Editing a minibinder against an Alteromonas XRE family regulator

The binder covered a mostly helical surface on an XRE family transcriptional regulator from Alteromonas. One part was a short stretch rich in serine and alanine; the other lay near the C-terminus, where a valine and a phenylalanine sat among acidic and polar residues. All structures here were modelled, and every binding outcome was a prediction drawn from those models, not a measurement.

Target sequence: MTLKEWFQKHKSLDMRMKLAEKADSTVGYLNQLAYTPKKASVSMCAALYSASVELTPGEVIFPEDERPDIAEVFSTKQQHEEESKAA

Starting binder: SEINYQILFKGAVLKAKKIKTVKEARRSFRLQKKLIEDDPGPEATKKKFIKKREKFIKKHIKKIRSQ

In silico complex, binder last:
């Protein structure tokens, strides 16, 4: 899912603050990424992926969903599926 | 942080393993390099990961050519 979709499912400030903390960011910056044309850096996409896997493992923010151009260069959806089965 | 670049590198390796042509391998490296250069992270760290990806892609091209 995208960060916007994740925010639509998790409207509490507490959950959004937890995601931001795990991504080494702020709720304010994540609001900009979710609701404005501002594009997340590839490192921020990786941080959101790692944070969402930890906080809400069934509702993962994939870099490919935030930045479709990233899908051409790496495969987090396949990596995540394989790591979930190995656990 | 460096962990974010490590995640990106791991995903790039998985994608590269599916690349069967030299042309696609070179295009993939150019895109990876551009994405990292545009990232606001520390320049020394970015340069290290670009070098790491360059070494991997050169090795993968040798593998493609040997098949």
């Amino acid at each position: 899912m995208t960060l916007k979709e994740w925010f639509q499912k998790h409207k509490s400030l507490d959950m959004r603050m937890k995601l931001a903390e795990k991504a080494d960011s702020t709720v304010g910056y994540l609001n900009q990424l979710a609701y404005t044309p501002k594009k997340a850096s590839v490192s921020m996409c990786a941080a959101l992926y790692s944070a969402s896997v930890e906080l809400t493992p069934g509702e993962v923010i994939f870099p490919e969903d935030e930045r479709p151009d990233i899908a051409e260069v790496f495969s987090t959806k396949q990596q995540h599926e394989e790591e979930s089965k190995a656990a | 942080s460096e962990i974010n670049y490590q995640i990106l590198f791991k995903g790039a390796v998985l994608k590269a393993k599916k690349i069967k042509t030299v042309k696609e391998a070179r295009r993939s490296f150019r895109l990876q390099k551009k994405l990292i250069e545009d990232d606001p992270g520390p320049e020394a760290t970015k340069k290290k990961f670009i070098k790491k990806r360059e070494k991997f892609i050169k090795k993968h091209i040798k593998k493609i050519r040997s098949q």

The 67-residue minibinder met this surface with helix 1, helix 2 and the loop that followed. It served as the first lead, and each mutant was made from, and compared with, the current lead. Edited residues always belong to the binder.

Mutant 1. Binder I7 rested on target A46 and Y49, L31 touched target E72 and V73, and K15 lay along target E72 to S75, hydrogen-bonding to the A71 backbone. It was through I7→Y + K15→W + L31→I that the binder was modified, and its predicted affinity fell. No reliable pose emerged, though the added aromatic bulk may have been hard to accommodate.

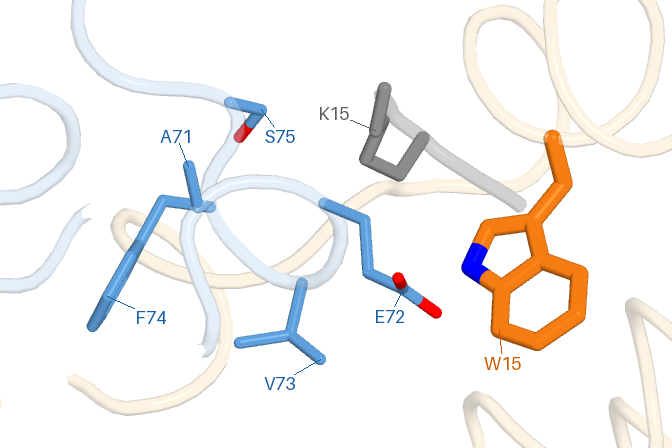
K15→W near target A71 to S75, with the old side chain gray, the new one orange and target residues blue. Each close-up shows one of several predicted models, with close polar atoms joined by dashes; a bond that most other predictions lack is treated as absent in the text.

Mutant 2. In helix 1, L8 nestled against target V42, A46 and F74, A12 touched F74, and L14 met target Q79. The L8→D + A12→P + L14→N mutant, set against the current lead, was a far weaker binder by prediction. Its placement was uncertain. A charge in a nonpolar patch and a proline within a helix were both plausible liabilities.

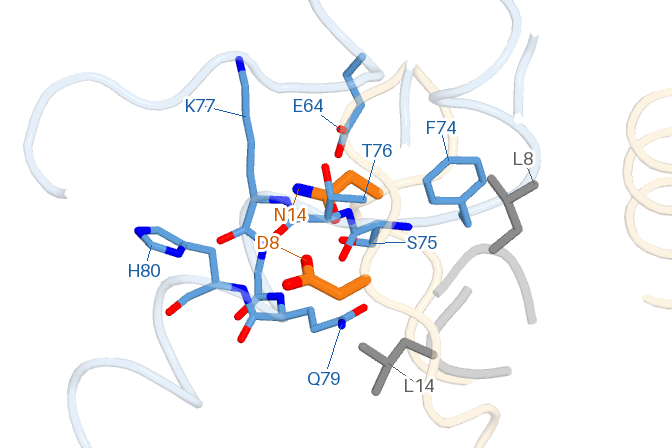
L8→D and L14→N, overlaid on the lead's pose, near target F74, S75 and Q79.

Mutant 3. N4 touched target S43, A46 and A47, L8 covered the nonpolar patch, and loop residue D39 hydrogen-bonded to target S41 and S43 and the backbone of V42 and S43. It was N4→F + L8→K + D39→E that was evaluated, and the result was a looser predicted binder. The model settled on no pose. Lysine probably suited the patch poorly, and glutamate may have overreached the bonding site.

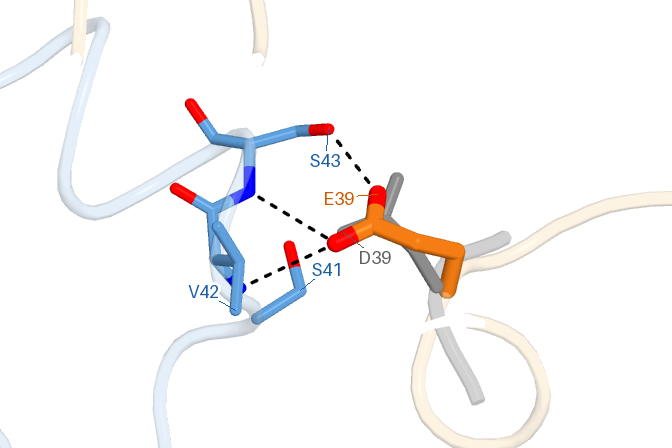
D39→E beside target S41, V42 and S43.

Mutant 4. Here I7→L + S28→E + Q32→E was examined. I7 had lain on target A46 and Y49, while in helix 2, Q32 met target V73 and S28 only grazed it. Predicted binding was greatly diminished, with no dependable pose. The two new carboxylates may have been repelled by target D69 and E72.

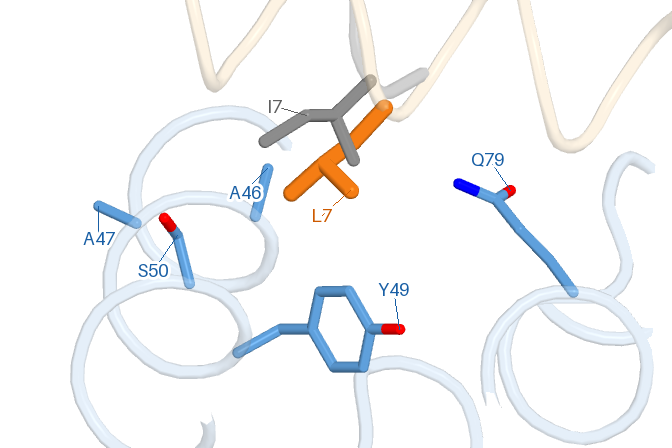
I7→L, overlaid on the lead's pose, near target A46 and Y49.

Mutant 5. L8 contacted target V42, A46 and F74, R27 formed a salt bridge with target E72, and D39 held target S41 to S43. Introducing L8→V + R27→K + D39→E lowered the predicted affinity. The complex could not be modelled with confidence. Each edit kept its chemical class but changed its reach, suggesting that fit mattered somewhere among them.

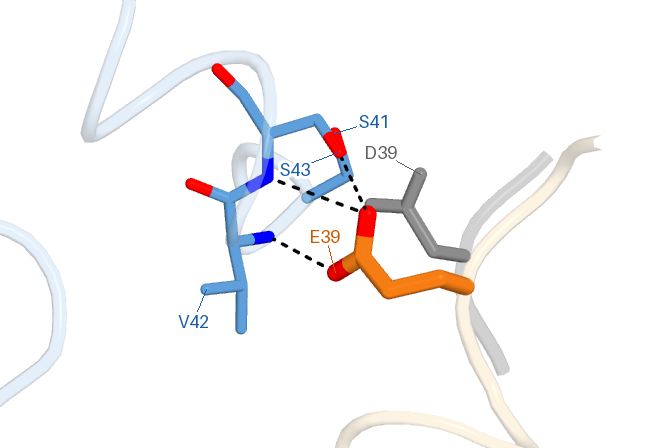
D39→E with target S41 to S43.

Mutant 6. R27 paired with target E72, L35 in helix 2 touched target V42, and P40 in the loop touched target S41. It was through R27→N + L35→Y + P40→A that the binder was modified, and its predicted affinity held roughly steady, so the lead was retained. Y35 lay against target D69, I70, V73 and F74 and hydrogen-bonded to the D69 backbone, while N27 and A40 made no lasting contact. The ring's gains may have offset those losses.

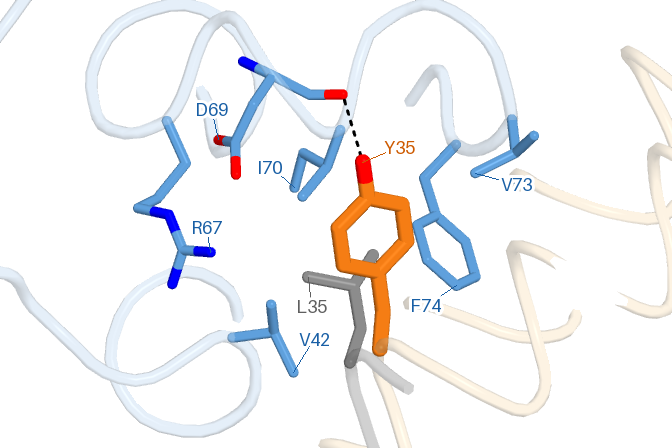
L35→Y among target V42, D69, I70, V73 and F74.

Mutant 7. A12 faced target F74, K15 bonded to the target A71 backbone, and D39 bonded to target S41 to S43. The A12→L + K15→L + D39→L mutant was predicted to bind far more weakly than the current lead. No credible pose was found. Leucine side chains cannot form hydrogen bonds, which probably cost the binder its polar attachments.

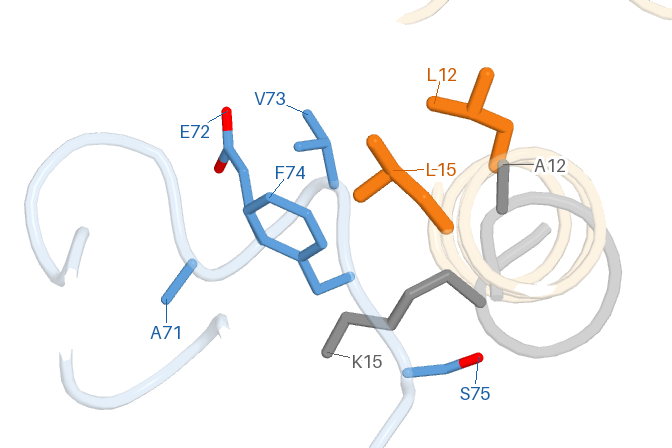
K15→L and A12→L along target A71 to S75.

Mutant 8. L8 and A12 both touched target F74, and G11 shared a backbone hydrogen bond with target S75. It was L8→Y + G11→D + A12→L that was evaluated, and the computed result was a far looser binder. Its pose was unresolved. Three larger side chains may have pushed helix 1 away where it ran close to the target.

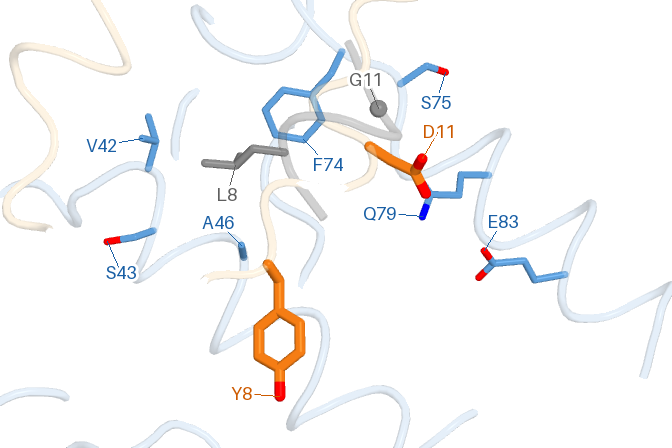
L8→Y and G11→D, overlaid on the lead's pose, near target V42, A46, F74 and S75.

Mutant 9. Here G11→Y + L35→M + D39→E was examined. G11 had bonded to the target S75 backbone, L35 had touched target V42, and D39 had bonded to target S41 to S43. Predicted binding was diminished, and the model gave no firm placement. Crowding at position 11 or the longer acid at 39 could have been responsible.

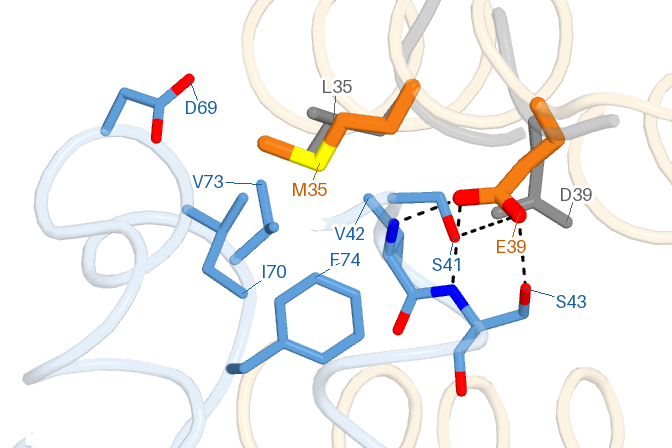
D39→E and L35→M near target S41 to S43, I70, V73 and F74.

Mutant 10. L8 sat on target V42, A46 and F74, K15 ran along target A71 to S75, and D39 engaged target S41 to S43. Introducing L8→I + K15→M + D39→E sharply lowered the predicted affinity and left no trustworthy pose. Every mutant carrying E39 had fared worse, hinting that aspartate's length mattered, although this edit never came alone.

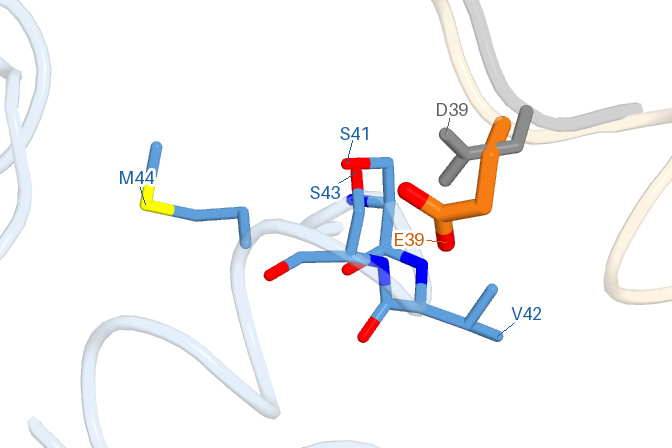
D39→E, overlaid on the lead's pose, beside target S41 to M44.

Mutant 11. G11 offered only its backbone bond to target S75, K15 bonded to the target A71 backbone, and L35 touched only target V42. It was through G11→A + K15→Q + L35→F that the binder was modified, and its predicted affinity rose greatly. All three edits passed into the new lead. A11 kept the S75 bond, touched target F74 to T76 and added a backbone hydrogen bond to target Q79. Q15 bonded to the target E72 backbone, and F35 spread across target V42, D69, I70, V73 and F74. The methyl and the ring probably filled vacant space, though their separate contributions were unknown.

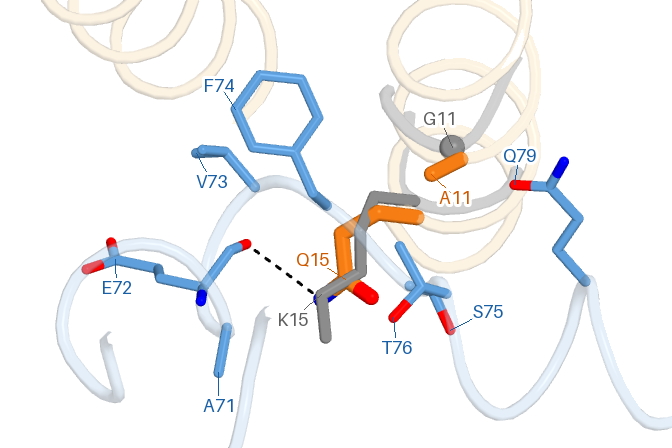
K15→Q and G11→A along target A71 to T76 and Q79.

Mutant 12. S28 skimmed target V73, D38 had no stable partner, and P40 rested on target S41. The S28→A + D38→E + P40→D mutant, set against the current lead, was a weaker predicted binder. A28 still skimmed V73, E38 brushed target R67, and D40 brushed S41 and S43. Elsewhere, binder Q15 lost target F74 while Q32 gained it. These small shifts did not clearly explain the decline.

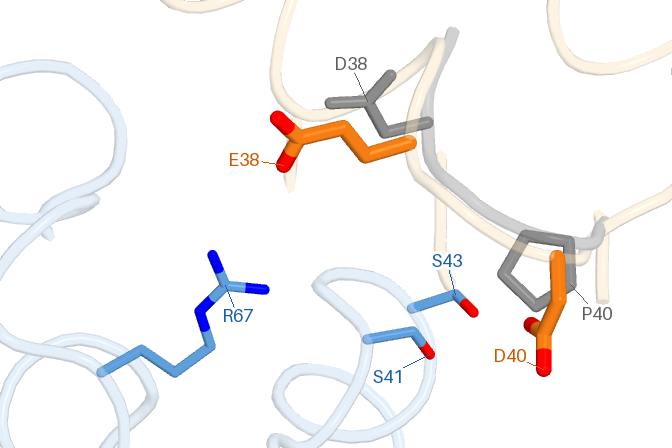
P40→D and D38→E near target S41, S43 and R67.

Mutant 13. A11 fitted against target F74 to T76, Q15 bonded to the target E72 backbone, and D39 bonded to target S41 to S43. It was A11→W + Q15→M + D39→Y that was evaluated, and it was predicted to bind far more loosely. No convincing pose remained. Tryptophan was probably too large for the alanine's space, and tyrosine was unlikely to reproduce the aspartate's bonds.

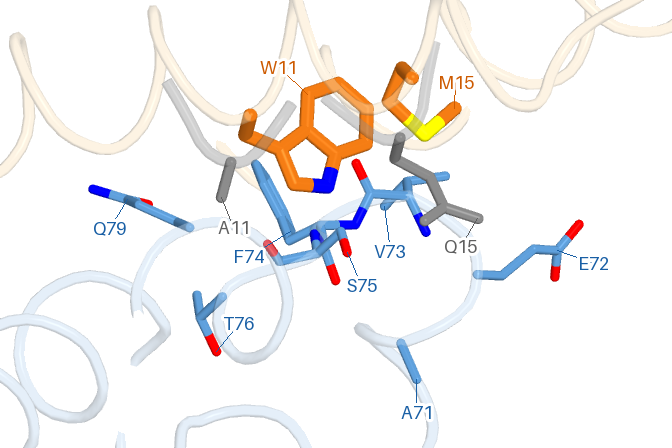
A11→W and Q15→M, overlaid on the lead's pose, near target A71 to T76 and Q79.

Mutant 14. Here A11→K + Q15→R + F35→L was examined. A11 and Q15 had together covered target E72 to T76, and F35 had spanned target V42, D69, I70, V73 and F74. Predicted binding was greatly diminished, and the pose became uncertain. Lysine may have crowded position 11, while the return to leucine presumably gave up the ring's wider coverage.

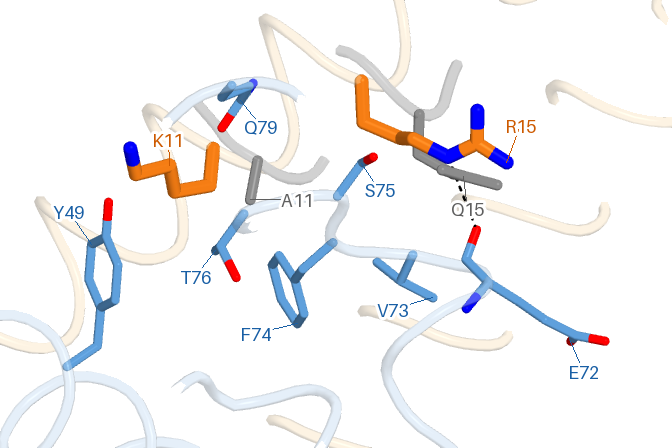
A11→K and Q15→R near target Y49 and E72 to T76.

Mutant 15. N4 touched target S43 and A47, L14 lay against target Q78, Q79 and E82, and I36 grazed target V42 and F74. Introducing N4→Y + L14→M + I36→L greatly lowered the predicted affinity. Without a reliable pose the cause stayed unclear, although both mutants with an aromatic residue at position 4 had lost ground.

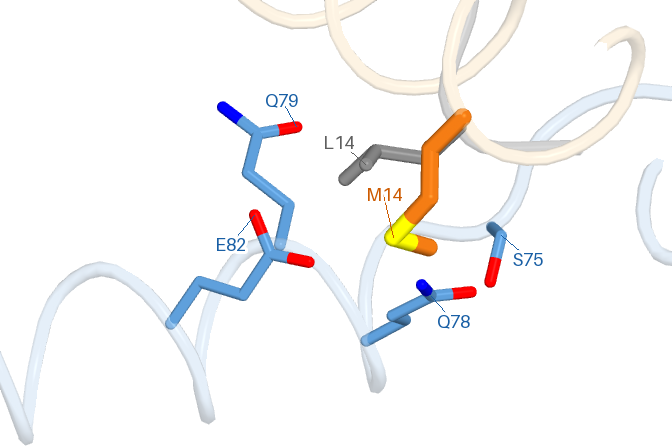
L14→M, overlaid on the lead's pose, near target Q78, Q79 and E82.

Mutant 16. K10 touched target Q79 and formed a salt bridge with E83, Q15 bonded to the target E72 backbone, and F35 covered the patch around target I70 and F74. It was through K10→Y + Q15→R + F35→K that the binder was modified, and its predicted affinity fell steeply. The binder could not be placed with confidence. A charge in place of the ring probably suited that largely nonpolar patch poorly.

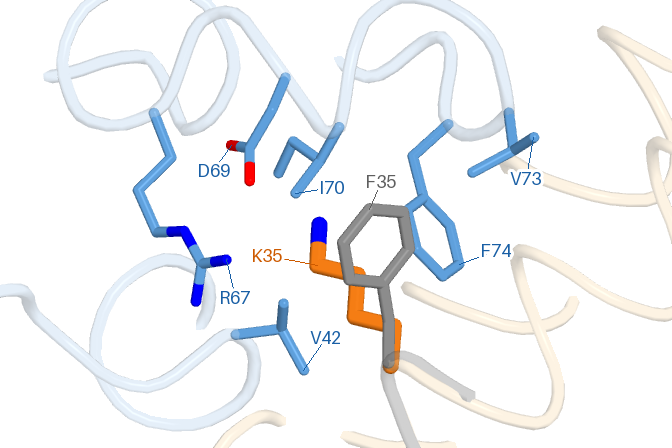
F35→K among target V42, D69, I70, V73 and F74.

Mutant 17. Q15 and Q32 bonded to the backbone of target E72 and V73 respectively, and F35 lay across target V42, D69, I70, V73 and F74. The Q15→K + Q32→Y + F35→Y mutant was a far stronger predicted binder and became the lead, with all three edits. K15 touched target E72 and V73, Y32 lay on V73 and F74, and Y35 hydrogen-bonded to the D69 backbone while covering I70, V73 and F74. Both glutamine bonds disappeared, as did binder K10's contacts. The paired rings and new hydroxyl bond may have outweighed these losses.

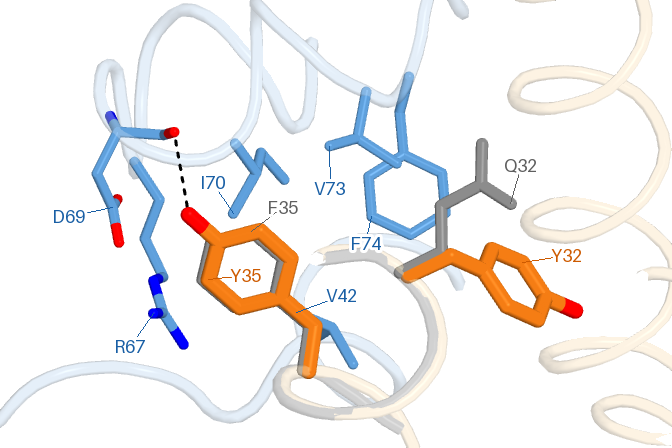
F35→Y and Q32→Y near target D69, I70, V73 and F74.

Mutant 18. L8 met target V42, A46 and F74, K15 touched target E72 and V73, and I36 brushed V42. It was L8→I + K15→E + I36→L that was evaluated, and the result was a looser predicted binder. I8 and L36 kept the same partners, whereas E15 left target E72 and touched V73, F74 and S75. Repulsion between the two glutamates was a plausible cause.

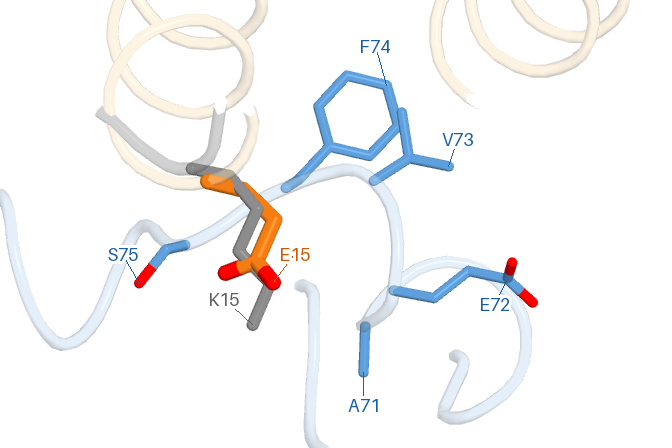
K15→E along target A71 to S75.

Mutant 17 was the best design overall, predicted to bind far better than the start and modelled with a confident interface. Because position 15 had returned to lysine, its net edits were G11→A + Q32→Y + L35→Y.

Final binder: SEINYQILFKAAVLKAKKIKTVKEARRSFRLYKKYIEDDPGPEATKKKFIKKREKFIKKHIKKIRSQ

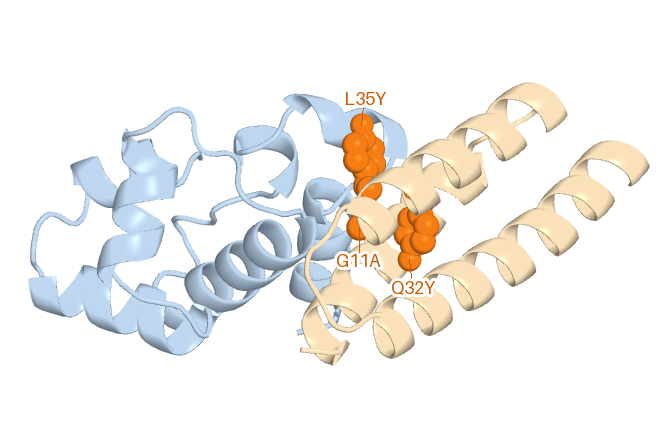
The final complex, with the target pale blue, the binder pale orange and side chains that differ from the start as orange spheres.

Since edits always came in groups, this target's preferences were inferred rather than isolated. The predictions favored nonpolar cover around target F74: leucine at binder position 8, alanines at 11 and 12, and tyrosines at 32 and 35. Position 35 suited an aromatic ring, with a hydroxyl able to reach the target D69 backbone. They also favored keeping D39 for hydrogen bonds to target S41 to S43, and lysine or glutamine at 15 beside target E72. Binder N4, I7, L14, R27 and P40 stayed in supporting roles.

The predictions argued against large or charged side chains at 11, charge at 8 or 35, and proline or leucine at 12. They likewise disfavored new acids near target E72 and V73, and every replacement tried for D39, even glutamate.